The target is a bacterial AraC-type arabinose-binding/dimerisation domain-containing protein.

Target sequence: MAETQNDPLLPGYSFNAHLVTGLTPIEAQGYLDFFIDRPLGMKGYILNLTIRGEGVINNHGEQFVCRPGDMLLFPPGEIHHYGRHPDASEWYHQWVYFRPRAYWHEWLNWPTIFAQTGFFRPDEQWQARFGELFGQIVDAGQGRGAIPNCWR

Starting minibinder sequence: MKKIKISILAAKSENGSYLVLFDIIVDGEIEYLALYLTKNEEDAKKMEKKLERKAKEYKEEEE

Predicted complex (target, then binder):
């Protein structure tokens, strides 16, 4: 029987809620210093914004190194294989997980770096404001154990 | 009275894409979140205006 985990930063979390957000502060040799490996992806989308350090994203032999300001979009079913870049001392990233709704497909058709993994990096003039607003979204989505009703 | 915060941002990427970020936060919790990305600046402006109208309609319904 699969164990249910209540910490979305740790393996075994079910992601049954429609929206989950968080900050994953990976330090080298810390308790979060492991690779996420979901070869069949997930049912929902993940937005991932790197704010400190470097992460590495792998997909069928392709590799992308994400740096502060880089945002990734993992659509439903996309391979998840990522963790702290081995040459970096840390990888801090904020993220938003959300279940798809009927109208999202036309809004989330992002240019990709490989396969279906989307990518966006704001121009320098926008990075501070974009980061601020994304951080507010992450903060607003945290702290809930119940199924949120915020996706209407 | 609910505390409603609505944010809309149209940001340009270094590679020429445009992202329109929209969120409604009510009493510190997410009510809506949308991100729309396009390589067409005019489509981004249209989406921004569409979301501005939705924001106004949302505020009017809550009054």
């Amino acid at each position: 029987m699969a164990e249910t985990q209540n910490d979305p930063l740790l393996p075994g979390y079910s992601f049954n809620a429609h929206l989950v957000t968080g900050l994953t502060p990976i330090e080298a040799q810390g308790y979060l210093d492991f690779f996420i490996d979901r070869p069949l992806g997930m049912k929902g989308y993940i937005l991932n914004l790197t704010i400190r350090g470097e992460g590495v994203i792998n997909n069928h032999g392709e590799q992308f190194v994400c740096r502060p300001g880089d945002m990734l979009l993992f659509p439903p079913g996309e391979i998840h294989h990522y963790g702290r870049h081995p040459d970096a001392s840390e990888w801090y990233h904020q993220w938003v997980y959300f279940r798809p709704r009927a109208y999202w497909h036309e809004w989330l058709n992002w240019p990709t770096i490989f396969a279906q993994t989307g990518f966006f990096r704001p121009d320098e003039q926008w990075q501070a404001r974009f980061g601020e607003l994304f951080g507010q979204i992450v903060d607003a989505g945290q702290g809930r154990g119940a199924i949120p009703n915020c996706w209407r | 009275m609910k505390k409603i915060k609505i944010s809309i941002l149209a940001a340009k990427s270094e590679n020429g894409s445009y992202l329109v970020l929209f969120d409604i936060i009510v009493d510190g919790e997410i009510e809506y979140l949308a991100l729309y990305l396009t390589k067409n600046e005019e489509d981004a402006k249209k989406m921004e205006k569409k979301l501005e109208r939705k924001a106004k309609e949302y505020k009017e319904e809550e009054e």

All structures and binding effects described here were computed, and none should be taken as an experimental measurement.

The first step made three swaps in the binder: I30L, L37F and L51F. On the third strand, I30 had touched the target's L19, I137 and A140, while L37 lay against its W110, P111 and F120. L51, in the helix, had no steady partner. The combination was predicted to improve binding and became the working design. L30 added a backbone hydrogen bond to target A140, F37 also reached N109, and F51 met W107. The larger rings probably covered more of this aromatic surface, though no single swap could be credited.

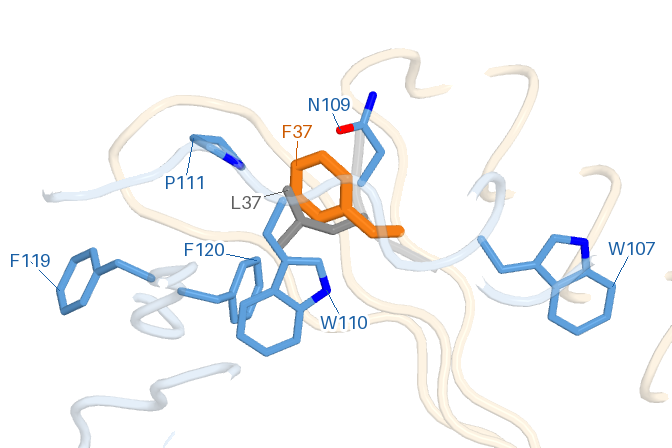
L37F beside target W107, N109, W110, P111 and F120, with the old side chain gray, the new one orange and the target blue. Each close-up shows one of several predicted models, with close polar atoms joined by dashes; the discussion ignores those that don't recur across predictions.

Next came L9R, S13K and L19F. Binder L9 had nestled among target W126, R129, F130 and L133, S13 against F120, and binder L19 against W110, F120 and F130. These swaps were predicted to impair binding severely. No reliable pose emerged, so there were no new contacts to read, but two positive charges on a largely hydrophobic face were a plausible cause.

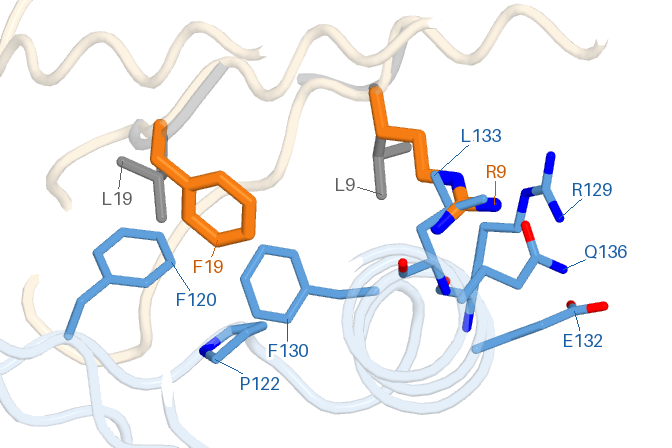
L19F and L9R laid onto the earlier pose, near target F120, R129, F130 and L133.

The following step combined D23S, L33F, L35V and K54E. D23 had touched target I137, L33 had touched I137 and W151, and L35 the target's L47. K54 sat near the similarly charged R152. This set was predicted to be helpful, and all four swaps entered the working design. F33 now reached the target's L47, V96, F98, W104, I137 and C150, while V35 shifted to W104. S23 still touched I137, and E54 had no steady partner. Filling a hydrophobic pocket, removing a charge beside I137 and relieving repulsion may all have contributed.

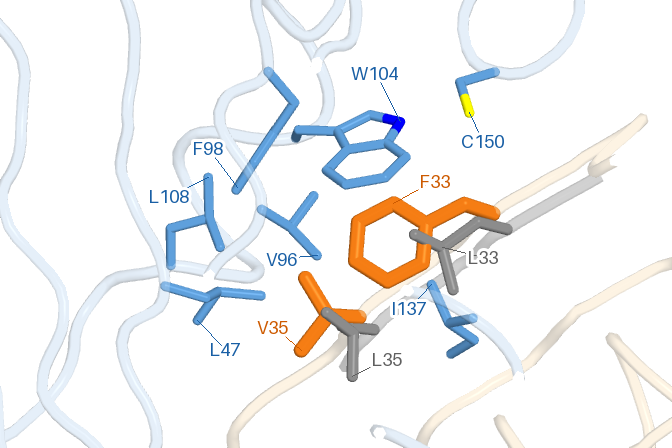
L33F and L35V among target L47, V96, F98, W104, I137 and C150.

With F22E, E29K and Y32I, the binder changed an F22 that had no steady contact, an E29 salt-bridged to target R144, and a Y32 resting on N149 and C150. The swaps were predicted to be harmless but offered no gain, so the working design stayed. K29 faced R144 with a like charge, and E22 and I32 only grazed the target. The salt bridge seemed dispensable.

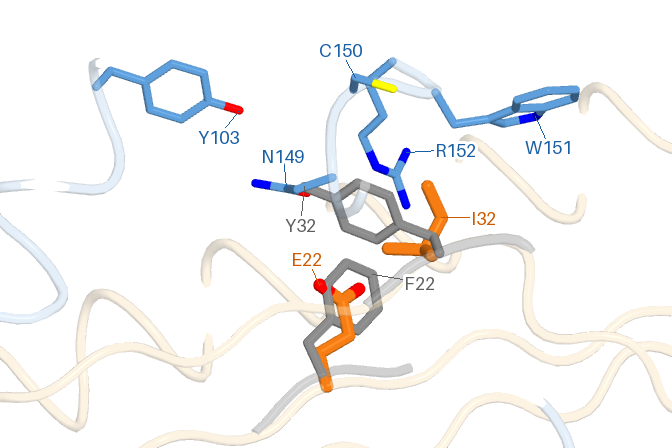
Y32I and F22E near target N149, C150, W151 and R152.

Histidine then went in at three places: E14H, L30H and Y32H. E14 had held target R121 by a backbone hydrogen bond and a salt bridge, L30 lay among the target's L19, I137, A140, G141 and I147, and Y32 touched N149 and C150. The trio was predicted to be very harmful. H14 lost the salt bridge, H32 moved to W151, and H30 made new hydrogen bonds but lost I147 and the backbone bond to A140. A polar ring probably suited leucine's greasy site poorly.

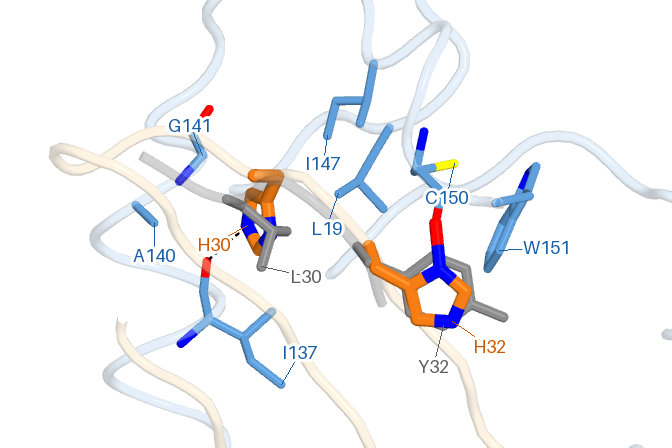
L30H and Y32H with target L19, I137, A140, I147, C150 and W151.

S17N, Y18F and F22E altered the second strand, where S17 and Y18 had only brushed target F120 and F22 had no regular partner. Binding was predicted to be about unchanged. All three replacements stayed marginal, suggesting that these positions contributed little directly.

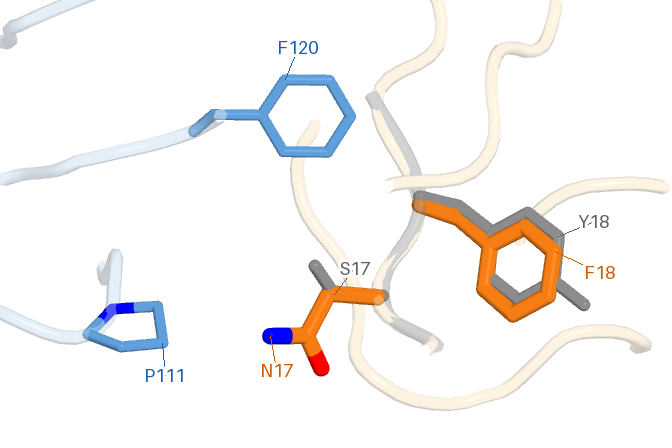
S17N and Y18F beside target P111 and F120.

Another step brought Y32V, A34I, V35P and N40S. Y32 had contacted target N149 and C150, A34 and V35 both touched W104, and the loop residue N40 had no lasting contact. Together they were predicted to impair binding. V32 and I34 reached W151 and P35 met the target's L47, F98 and L108, but binder F33 lost W104. Proline, which restricts the backbone, may have distorted the third strand.

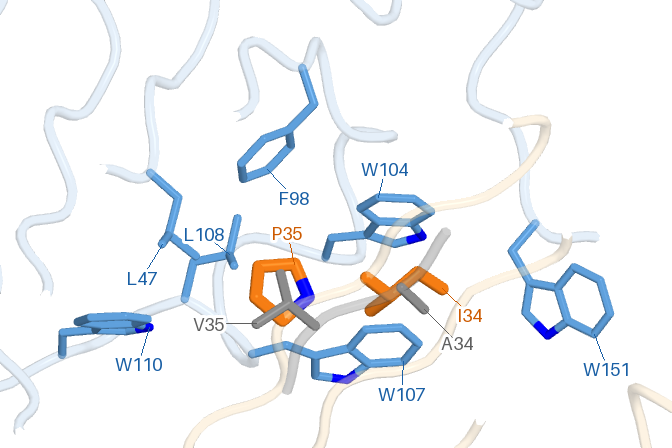
V35P and A34I near target L47, F98, W104, W107, L108 and W151.

Y18F and E29K returned alongside A55G. Y18 had skimmed target F120, E29 paired with R144, and A55 lacked a steady partner. The set was predicted to be neutral. F18 and K29 made only faint contact and G55 nothing steady, again implying that the bridge to R144 mattered little.

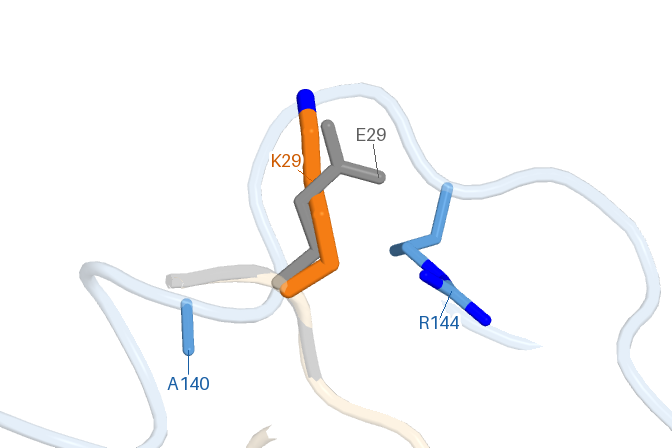
E29K beside target A140 and R144.

Then came A11L, I25T, E29G and V35Q. A11 had touched target F120, W126 and F130, I25 lay on Q136 and A140, E29 on R144, and V35 on W104. This step was predicted to be harmful. L11 kept the same partners, T25 and G29 made only slight contact, and Q35 turned to F98 and L108 as binder F33 again lost W104. Replacing two hydrophobic side chains with polar ones was a likely cost.

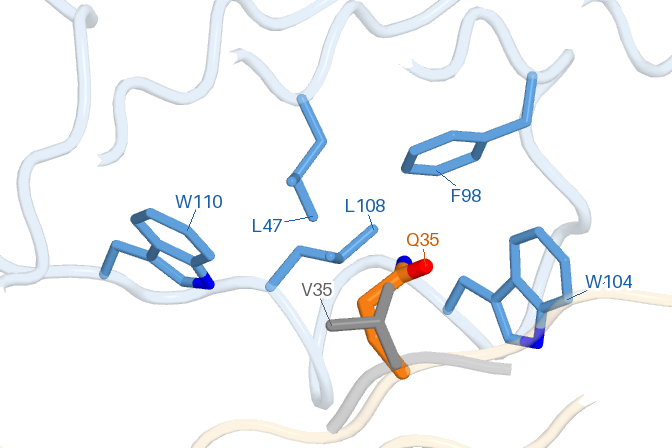
V35Q among target L47, F98, W104, L108 and W110.

Y18F, F22E and Y32I were now tried together, replacing a light touch on target F120, a residue without steady contacts, and the ring on N149 and C150. They were predicted to leave binding much as it was. E22 gained a salt bridge to R152, while F18 and I32 made glancing contacts. A charge pair at the edge apparently bought little, or was offset by lost packing.

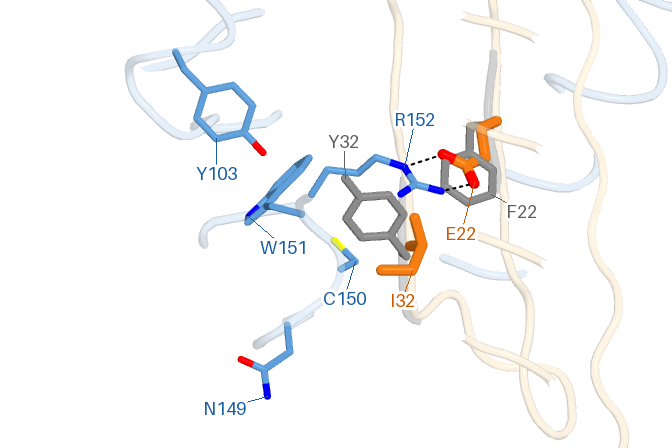
Y32I and F22E with target Y103, N149, C150, W151 and R152.

In the step with A10L, K12R and E61R, the original A10 had grazed target W126, K12 had bonded backbone to backbone with D123, and E61 had grazed R152. These were predicted to be harmless, and were not kept. R12 preserved the backbone bond, which does not require a particular side chain. L10 and R12 both engaged W126, but binder L9 lost it and R61 approached the positive R152, so gains and losses may have cancelled.

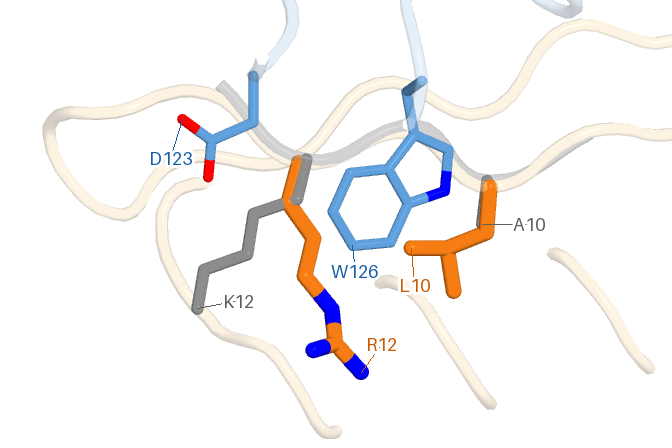
K12R and A10L beside target D123 and W126.

L9I, Y18W, L19F and Y36M followed. L9 had occupied the patch around target W126 and F130, Y18 had brushed F120, binder L19 lay on W110, F120 and F130, and Y36 on W107. The group was predicted to impair binding. I9 and M36 kept their partners, W18 found W126, and F19 added M71. However, binder A11 and L21 lost F130 and F37 lost F120, hinting that the extra bulk displaced neighbours.

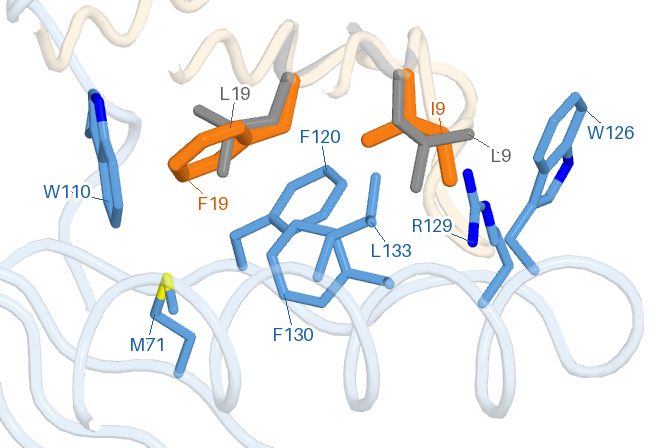
L19F and L9I against target M71, W110, F120, W126, F130 and L133.

Before L21N, Y32F and Y36R, binder L21 had pressed on target F130 and L133, Y32 on N149 and C150, and Y36 on W107. The swaps were predicted to be harmful. F32 retained C150 and R36 retained W107, but N21 scarcely reached F130, and binder F51 lost W107. An amide and a charge were probably poor substitutes on these hydrophobic patches.

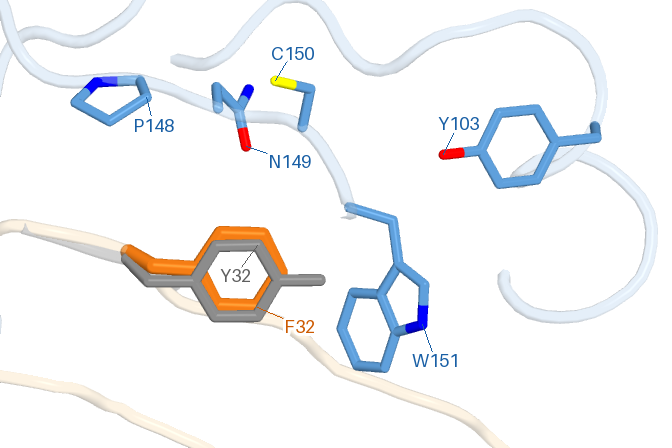
Y32F near target Y103, N149, C150 and W151.

K12M, E14M and L19V addressed K12's backbone bond to target D123, E14's bonds to R121, and binder L19's packing on W110, F120 and F130. Their combined effect on binding was predicted to be negligible. M12 kept the backbone bond and V19 all three partners, while M14 merely rested on D123. The bonds to R121 thus appeared expendable, and a smaller aliphatic residue seemed adequate at 19.

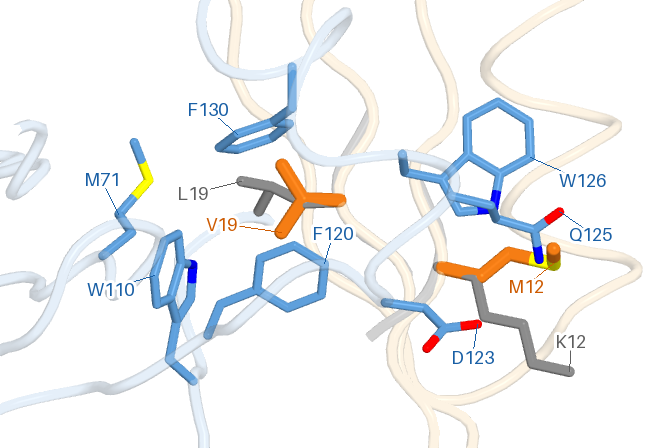
K12M and L19V with target W110, F120, D123 and F130.

The next set was L9F, E14D, L19F and F37M. L9 had touched the patch around target F130, E14 had paired with R121, and binder L19 and F37 shared W110 and F120. It was predicted to impair binding. F9 and M37 kept their partners, but D14 sat near the negative D123. F19 again reached M71 while binder A11 and L21 lost F130. Repulsion and crowding were both plausible explanations.

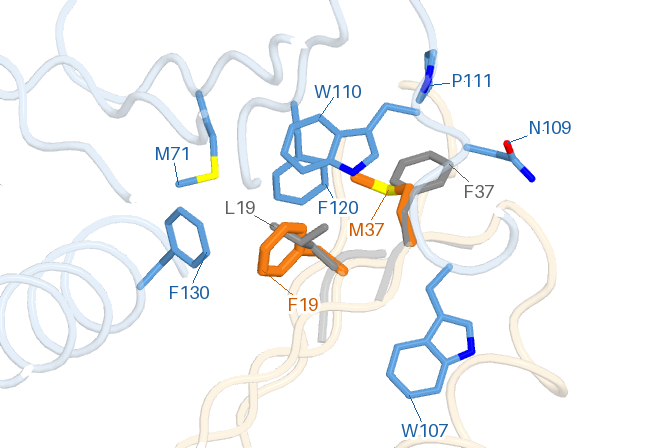
F37M and L19F near target M71, W107, W110, P111, F120 and F130.

S13Q, E14D, F33A and F51V changed the residues on target F120, on R121, in the pocket around F98, and on W107, respectively. They were predicted to impair binding sharply. Q13 gained a hydrogen bond to R121, but D14 again faced D123 and V51 lost W107. A33 touched only I137 and W151, despite a new backbone bond to the latter. Emptying the pocket was probably a major cost, though it was not tested alone.

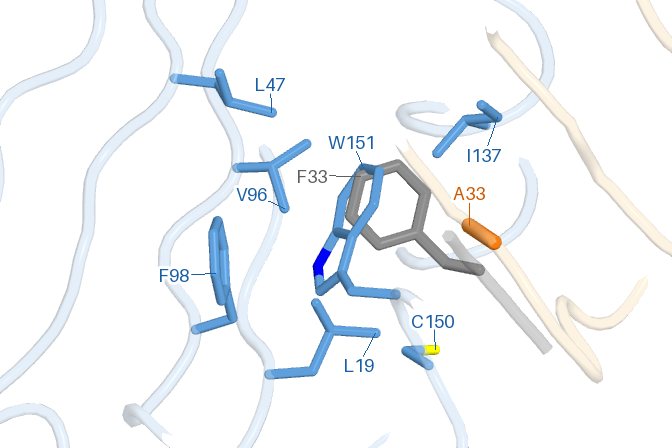
F33A amid target L47, V96, F98, I137, C150 and W151.

For S13Y, Y18G and S23M, the old S13 had sat on target F120, Y18 had skimmed it, and S23 had touched I137. The result was predicted to be very harmful. Y13 stayed on F120, G18 barely met it, and M23 spread to L133 and Q136. Binder E14 lost its bonds to R121, but that had been tolerated before, so the contacts did not explain so large a drop. Bulk at 13 or 23, or a strand loosened by glycine, might have been responsible.

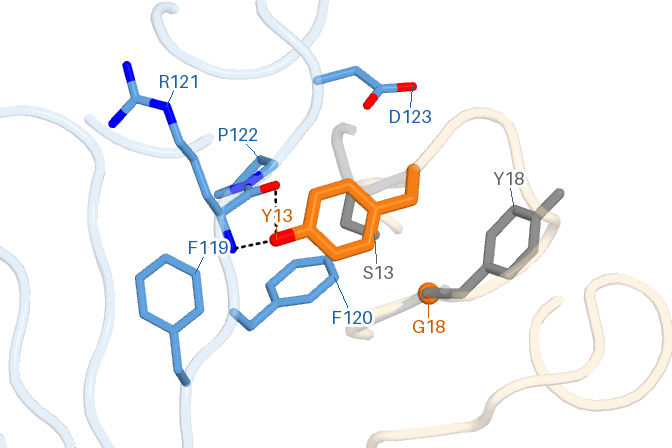
S13Y and Y18G beside target F120, R121, P122 and D123.

A further step introduced S13G, E29V, E31D and V35P. S13 had contacted target F120, E29 had bridged to R144, E31 had lightly touched R144, I147, N149 and C150, and V35 lay on W104. These swaps were predicted to impair binding. G13 and D31 made only weak contacts, and V29 stayed on R144. P35 touched F98, W104 and L108, yet binder F33 lost W104, as it had with every replacement of V35. Glycine and proline may both have unsettled their strands.

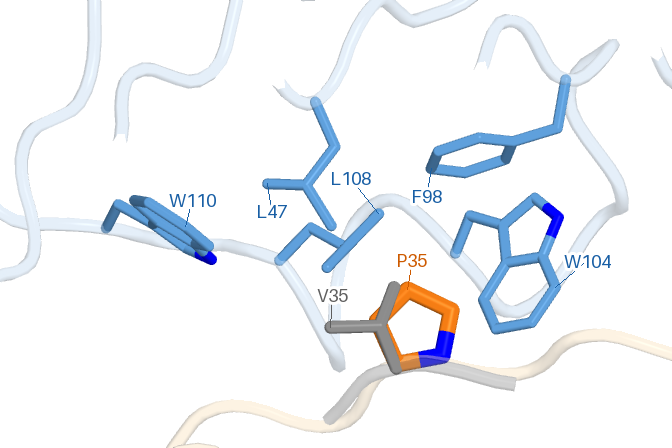
V35P among target L47, F98, W104, L108 and W110.

K12Q, L21F, A34S and F37G were also combined. K12 had bonded to target D123, L21 had touched F130 and L133, A34 lay on W104, and F37 covered W110, P111 and F120. The combination was predicted to be severely harmful. Q12 kept its bond and F21 added M71 and F134, but S34 only grazed W104, and G37 retained nothing except the backbone bond to W107. Stripping the side chain from that hydrophobic patch probably outweighed any added packing.

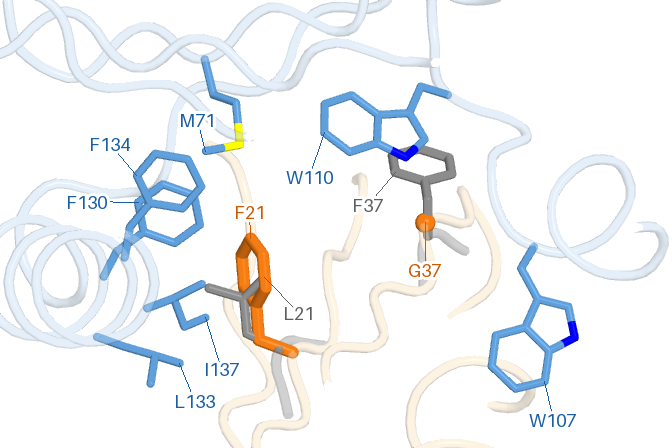
L21F and F37G with target M71, W107, W110, F130, L133 and F134.

The best design overall came from the third step. It carried D23S, I30L, L33F, L35V, L37F, L51F and K54E, and was predicted to bind far better than the start, with a confidently modelled interface.

Final minibinder sequence: MKKIKISILAAKSENGSYLVLFSIIVDGELEYFAVYFTKNEEDAKKMEKKFEREAKEYKEEEE

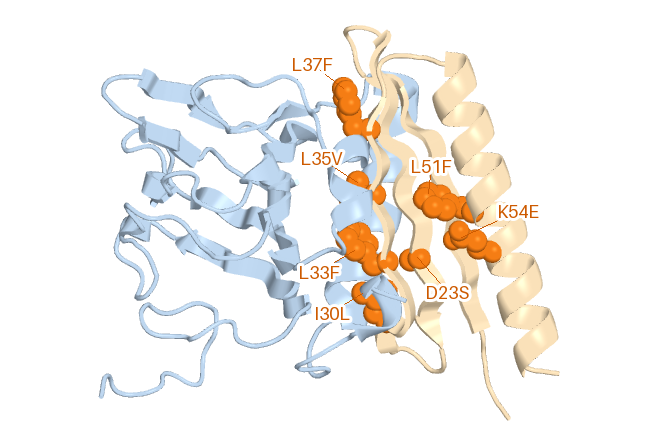
The final complex, with the target pale blue, the binder pale orange and the side chains that differ from the start as orange spheres.

Because the swaps always came in groups, the lessons for individual positions remained inferences. The predictions favored a broad hydrophobic face built on the binder's strands. Binder F33 filled the pocket around target V96, F98 and W104, with V35 beside it and L30 against I137 and A140. A large hydrophobic residue at 37 covered target W110, P111 and F120, while binder Y36 and F51 met W107. Medium aliphatic side chains at binder 9, 19 and 21 suited the surface around target F130, and serine sufficed at 13 and 23.

The salt bridges from binder 14 and 29 appeared optional, and positions 12, 18 and 22 accepted the replacements tried. The predictions argued against polar or charged groups on the hydrophobic face, phenylalanine at 19, aspartate at 14, proline at 35, glycine within the strands and, especially, tiny residues at 33 or 37.